Q: The target is a CRM domain-containing protein from Gammaproteobacteria: MNSADKKKLRAQAHSLKPVIMIGQSGLTAAVLAEIELALNSHELIKVRIRAEREDRKLISEKICADTGAELIQSIGQIAVIYRLNPDK

The starting binder is a nanobody, numbered sequentially along its chain: EVQLVESGGGLVQPGGSLRLSCAASGRTNDIFLTGWFRQAPGQEREFVALIQWRRGHVDYSDSAKGRFTISRDNAKNTVYLQMNSLKPEDTGVYFCAAVFEDGDGTIYWGQGTQVTVSS

Here is the predicted structure of the unmutated complex.
């Protein structure tokens, strides 16, 4: 995805509220399944990662690798991720 | 359980080089990524570099780009951080971290190796 496309997605994400919360239990199979469903439904979602900054970096890497989503933006505890659903 | 042991730290003059090693033992066959972080006294631990084992993807902090290179040796279950053109602001304790492919995102940390860059 080029930088112009990411800029558009960042603008769209501005008004979104977090859809998924990752808490003390971490990135469980249940949480990952919720992320998959949300990506299929909305394509562009916010995930709140309630962890220390260094942990958030690594958790977001795993989320994107596991779901095939692209990280659009990371601000504080919020990761904005995007995955096209071609059947939508 | 995975155990991570960092090595290769030391005292070096500005402009010098060091190669850090992060050796993994125990559960090593499904590591998703290994990352390097550093912490100076009184500062938060900050990201330096990461490598995804199977995918080969690497990422660097802005301060590491162009000076540091992360790599791995599959046969030794070891990840290296080659640090060139070292500066006093690179001083700190360097930690490696690992995340597993099929885990719950739990992060396993090493105990750290000291890097000191001073004239």
């Amino acid at each position: 995805m080029n930088s112009a496309d990411k800029k558009k997605l960042r603008a769209q994400a501005h008004s979104l509220k977090p859809v998924i919360m990752i808490g003390q239990s971490g990135l469980t199979a249940a949480v990952l399944a919720e992320i998959e469903l949300a990506l299929n439904s909305h394509e562009l979602i916010k995930v709140r990662i309630r962890a220390e900054r260094e942990d958030r970096k690594l958790i977001s890497e795993k989320i994107c690798a596991d779901t095939g989503a692209e990280l659009i933006q990371s601000i504080g505890q919020i990761a904005v991720i995007y995955r096209l659903n071609p059947d939508k | 359980e995975v155990q991570l042991v960092e090595s290769g730290g030391g005292l070096v003059q500005p402009g010098g080089s060091l190669r850090l090693s992060c050796a993994a033992s125990g559960r090593t066959n499904d590591i998703f990524l290994t990352g390097w972080f550093r912490q100076a006294p009184g500062q938060e631990r900050e990201f330096v570099a990461l490598i995804q084992w199977r995918r080969g993807h690497v990422d660097y902090s802005d301060s590491a780009k162009g000076r540091f290179t992360i790599s791995r040796d599959n046969a030794k279950n070891t990840v290296y951080l080659q640090m060139n053109s070292l500066k006093p602001e690179d001083t700190g304790v360097y930690f490696c971290a690992a995340v597993f492919e099929d885990g719950d995102g739990t992060i396993y940390w090493g105990q750290g190796t000291q890097v000191t860059v001073s004239s």

A: Every structure and every change in binding described here is computed, not measured.

Q: Does V to L at position 99, in CDR3, improve recognition of the target?

A: Yes, predicted recognition improves greatly. Both side chains rest against the target's L58 and K62, but leucine reaches farther and probably fills that space better. The binder's R45 also gains a backbone hydrogen bond to the target's R53. This variant becomes the running best.

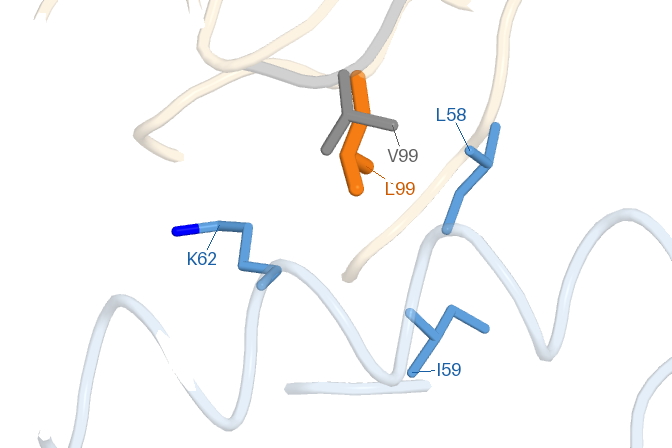
V to L at position 99 near the target's L58, I59 and K62, with the old side chain gray, the new one orange and target residues blue. Here and below, any dashes link polar atoms that lie close in one sampled model; the description keeps to bonds found in a majority of the models.

Q: Is the effect of Q to N at position 52, in CDR2, positive, negative or null?

A: Strongly negative for predicted affinity. The binder's Q52 hydrogen-bonds to the target's E61, whereas the asparagine variant cannot be placed on the target with confidence. Its amide sits on a shorter stem and may not reach. Q52 stays.

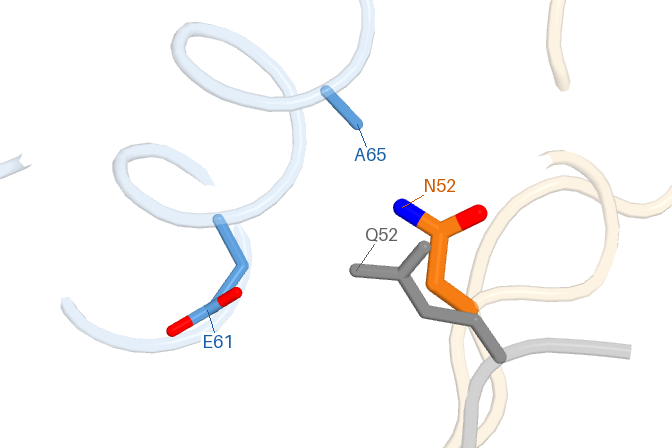
Q to N at position 52, with the target's E61 and A65.

Q: Does I to V at position 107, in CDR3, cost anything in binding?

A: No, predicted binding holds about level. Valine lies against the target's D55 and L58 as isoleucine does, and the binder's W109 picks up a hydrogen bond to that D55. The extra methyl group seems dispensable, but with no clear gain, the running best keeps I107.

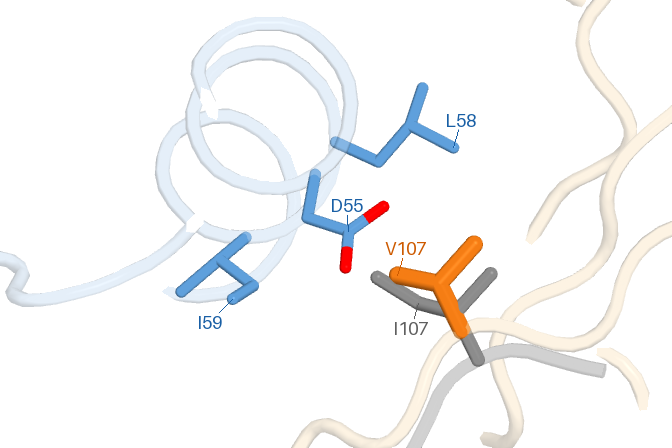
I to V at position 107, with the target's D55, L58 and I59.

Q: Is G to L at position 105, in CDR3, likely to strengthen binding?

A: Yes, binding is predicted to strengthen. Glycine only grazes the target's L27 and I59, while leucine settles against both and against G26, plausibly covering a hydrophobic patch where a target loop meets a helix. The backbone hydrogen bond with the target's L27 shifts from the binder's D104 to G103, and the binder's H57 gains a hydrogen bond to the target's E61. The running best now carries L99 and L105.

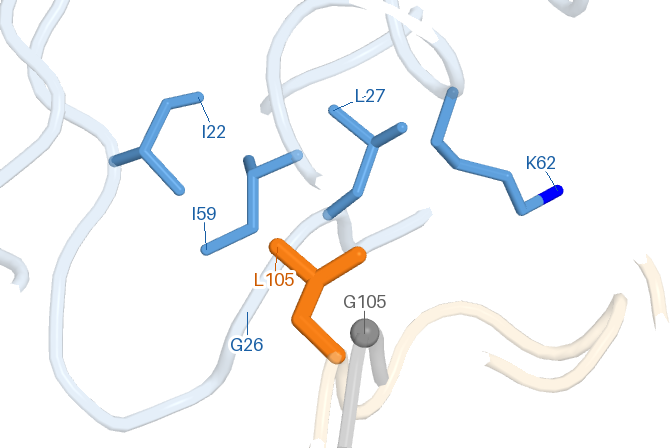
G to L at position 105, with the target's I22, G26, L27, I59 and K62.

Q: Does E to L at position 101, in CDR3, make the binder stick better?

A: No, modelled binding is much worse. Leucine keeps the backbone hydrogen bond to the target's K62 but cannot form glutamate's salt bridge with it. The binder's F32 also loses contact with the target's E61. The salt bridge apparently outweighs any repulsion from the target's nearby D66, and E101 stays.

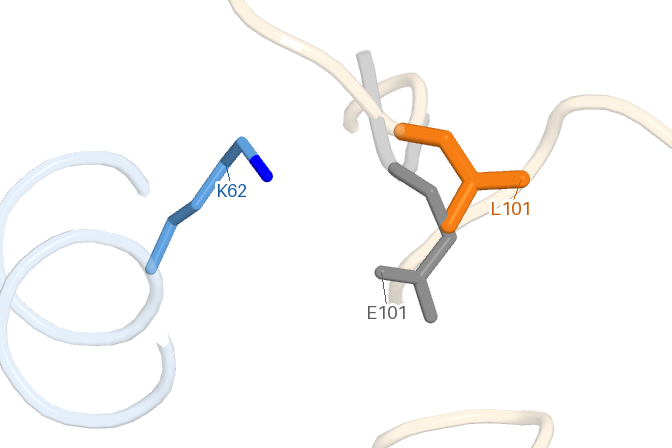
E to L at position 101, with the target's K62.

Q: Does L to Q at position 105 give better recognition?

A: No, predicted recognition falls sharply. Glutamine still meets the target's G26 and L27 but loses I59. A polar amide is probably a poor partner for this greasy patch, so simply having a side chain here is not enough. L105 stays.

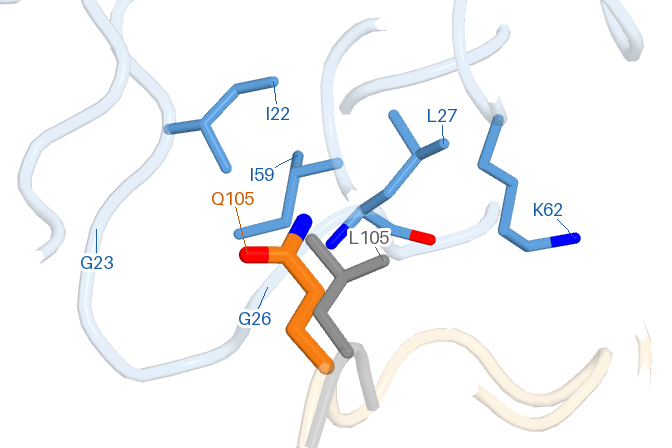
L to Q at position 105, with the target's I22, G26, L27 and I59.

Q: What does F to Y at position 100, in CDR3, do to affinity?

A: The predicted effect is about null. Either ring only brushes the target's K62, so the added hydroxyl seems to have little to gain or disturb. The running best keeps F100.

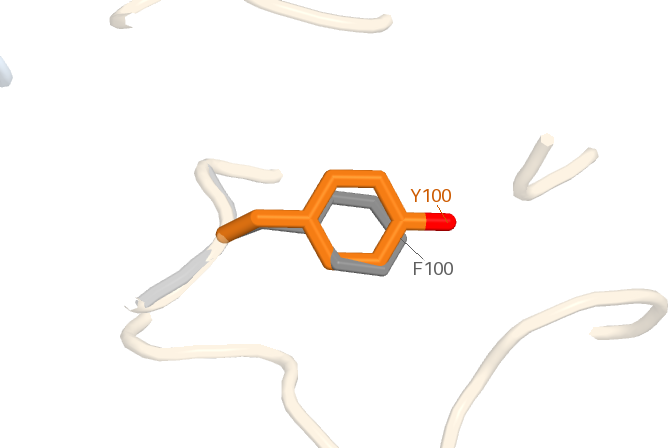
F to Y at position 100, with no target residue close enough to be drawn.

Q: Is there a binding cost to F to Y at position 32, in CDR1?

A: Yes, a large predicted one. Phenylalanine lies across E61, K62 and A65 on the target's helix, and tyrosine retains only K62. The hydroxyl may not fit there, displacing the ring. F32 stays.

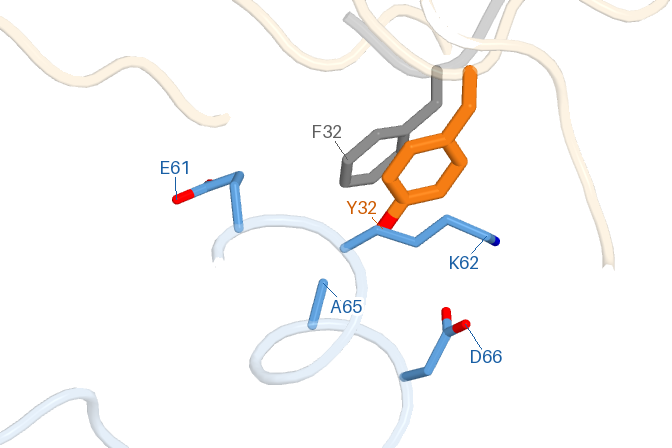
F to Y at position 32, with the target's E61, K62, A65 and D66.

Q: Is G to E at position 103, in CDR3, likely to tighten binding?

A: No, it is expected to weaken it. Glutamate keeps the backbone hydrogen bond with the target's L27, adds contact with T28 and hydrogen-bonds to the backbone of A29. However, the binder's F32 loses the target's E61, and the binder's E101 loses its backbone bond to the target's K62. The loop may need glycine's flexibility to sit well, and G103 stays.

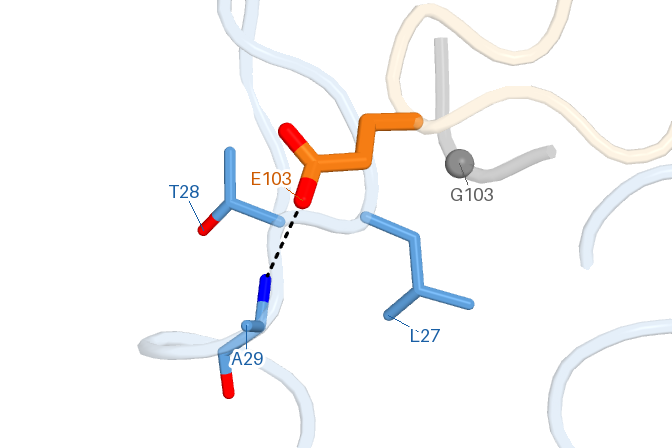
G to E at position 103, with the target's L27, T28 and A29.

Q: Does the binder hold on better with L to Y at position 50, in CDR2?

A: No, predicted binding is far worse. Leucine rests on the target's E61. Tyrosine does too, hydrogen-bonding to it and reaching the target's L58 as well. But the binder's Q52 and H57 lose their hydrogen bonds to E61, and its L33 loses contact with that residue. The ring appears to disrupt its neighbors, so L50 stays.

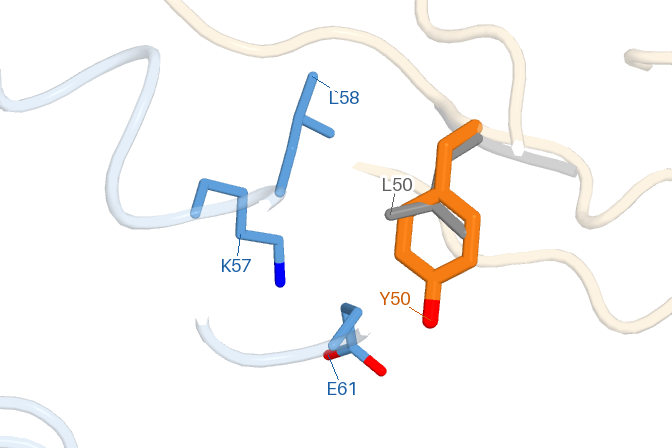
L to Y at position 50, with the target's K57, L58 and E61.

Q: Does G to L at position 103 improve recognition?

A: No, computed recognition worsens. The backbone bond with the target's L27 survives, and leucine adds packing against L27 and T28, so the contacts do not explain the loss. That both a charged and a hydrophobic replacement do worse suggests a backbone preference for glycine, which stays.

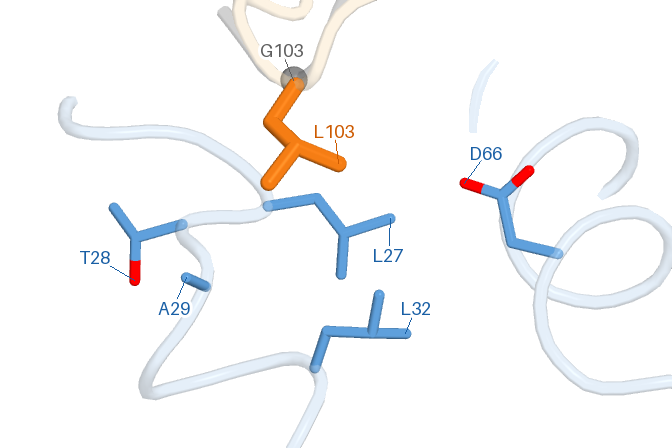
G to L at position 103, with the target's L27, T28 and A29.

Q: Is Q to D at position 52 positive, negative or null for affinity?

A: Strongly negative, by prediction. The hydrogen bond to the target's E61 is gone, and aspartate only skims A65. The binder's L50 gains contact with the target's K57, but its F32 loses E61. Like asparagine, aspartate is probably too short, and it also brings negative charge near a glutamate. Q52 stays.

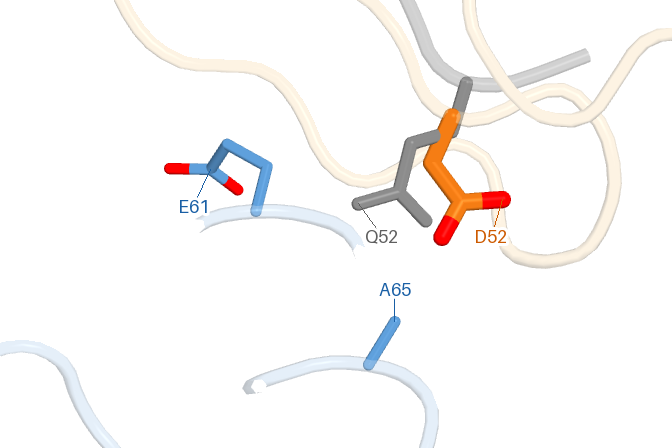
Q to D at position 52, with the target's E61 and A65.

Q: Does D to E at position 104, in CDR3, cost any binding?

A: Yes, predicted binding drops. Aspartate lightly touches the target's G26, and glutamate lightly touches S25 and G26, which explains little. Elsewhere the binder's R45 gains contact with the target's E54 while its F32 loses E61, hinting at a shifted fit. D104 stays.

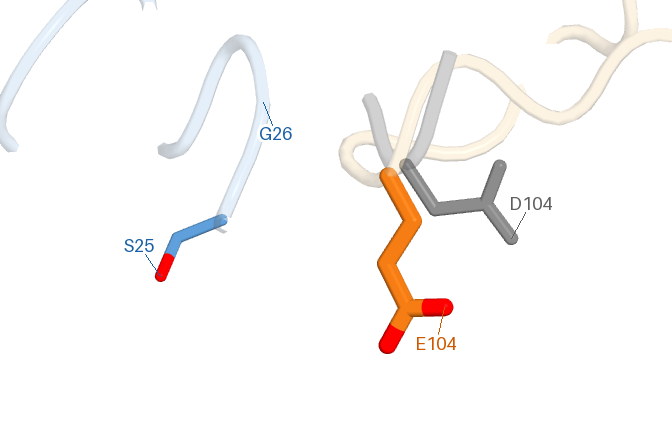
D to E at position 104, with the target's S25 and G26.

Q: Is F to I at position 32 likely to strengthen binding?

A: No, it is predicted to weaken it greatly. Where phenylalanine covers the target's E61, K62 and A65, the isoleucine variant has no reliable bound arrangement. Hydrophobicity alone seems insufficient without the flat ring. F32 stays.

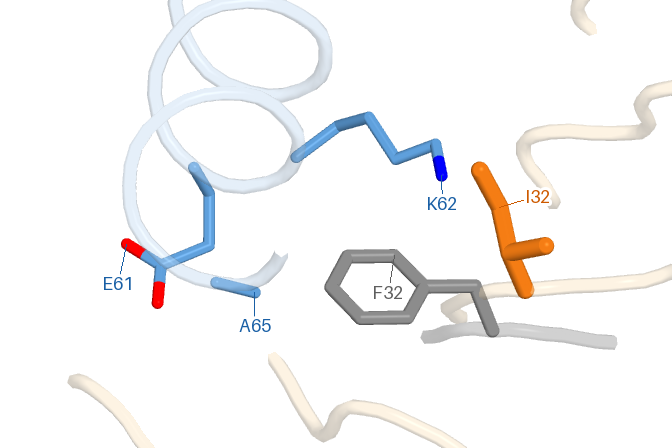
F to I at position 32, with the target's E61, K62 and A65.

Q: Does F to W at position 32 make the binder stick better?

A: No, modelled binding is much worse. Tryptophan meets the same target residues, E61, K62 and A65, so the contacts do not account for the drop. The larger ring may fit less comfortably. F32 stays.

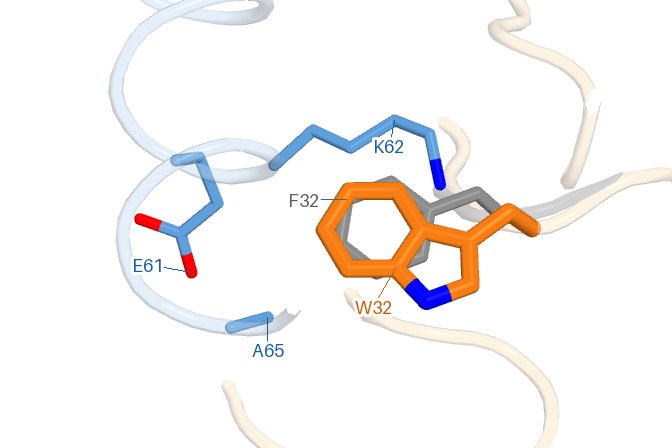
F to W at position 32, with the target's E61, K62 and A65.

Q: Does F to Q at position 32 improve recognition?

A: No, predicted recognition is far poorer. The model cannot confidently seat this variant, so no new contacts can be described. A flexible, polar side chain presumably cannot replace the ring against the target's A65 and the carbon stems of E61 and K62. F32 stays.

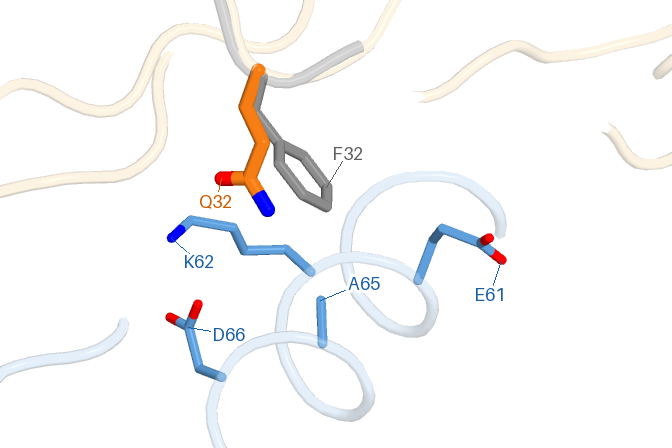
F to Q at position 32, laid onto the earlier design's pose, with the target's E61, K62, A65 and D66.

Q: What is the effect of L to I at position 50 on affinity?

A: Negative, as computed. Isoleucine still rests on the target's E61, but the binder's H57 loses its hydrogen bond to it, as happens with tyrosine. Leucine's shape may best preserve the arrangement around that glutamate. L50 stays.

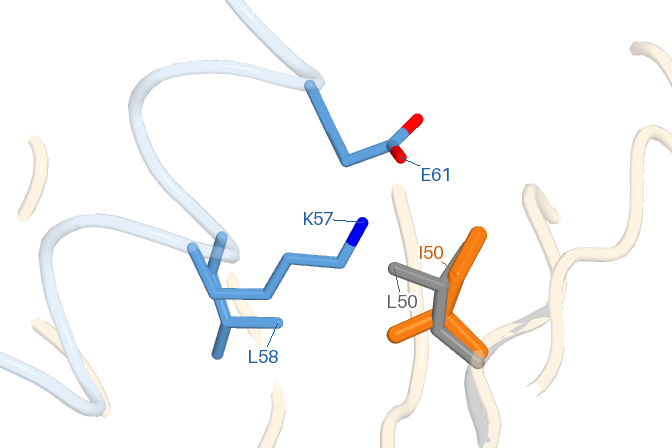
L to I at position 50, with the target's K57, L58 and E61.

Q: Which design is best overall?

A: The one with V to L at position 99 and G to L at position 105, which has a confidently modelled interface and is predicted to bind far better than the start: EVQLVESGGGLVQPGGSLRLSCAASGRTNDIFLTGWFRQAPGQEREFVALIQWRRGHVDYSDSAKGRFTISRDNAKNTVYLQMNSLKPEDTGVYFCAALFEDGDLTIYWGQGTQVTVSS

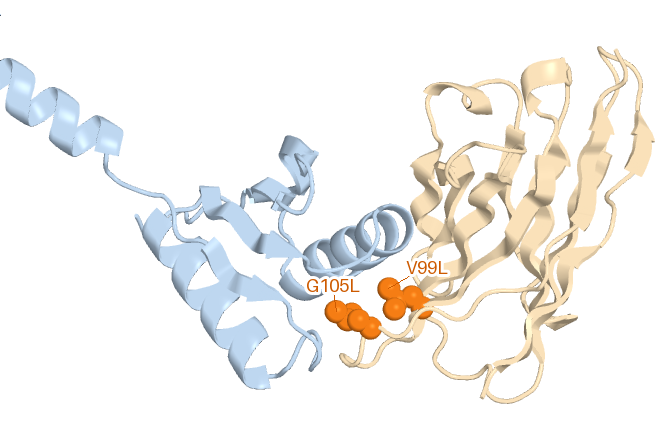
The final complex, with the target pale blue, the binder pale orange and the side chains changed from the start as orange spheres.

Q: What does this target want from a binder?

A: The predictions favor close-fitting hydrophobic side chains along the target's helix from R53 to D66 and the loop around L27. That means leucine at binder position 99 against the target's L58 and K62, leucine at 105 against G26, L27 and I59, and phenylalanine at 32 against E61, K62 and A65. Isoleucine and valine serve about equally at 107. The binder's L33, F37, F47 and W109 also pack on this helix, though no variant tests them.

For polar contacts, they favor glutamine at binder position 52 to reach the target's E61, leucine beside it at 50, and glutamate at 101 to pair with the target's K62. In CDR3 they also prefer glycine at 103 and aspartate over glutamate at 104.

They weigh against shortening 52, removing the charge at 101, making 105 polar, reshaping 32 or 50, and adding a side chain at 103. New contacts alone do not ensure better predicted binding, especially when existing ones to the target's E61 and K62 are lost.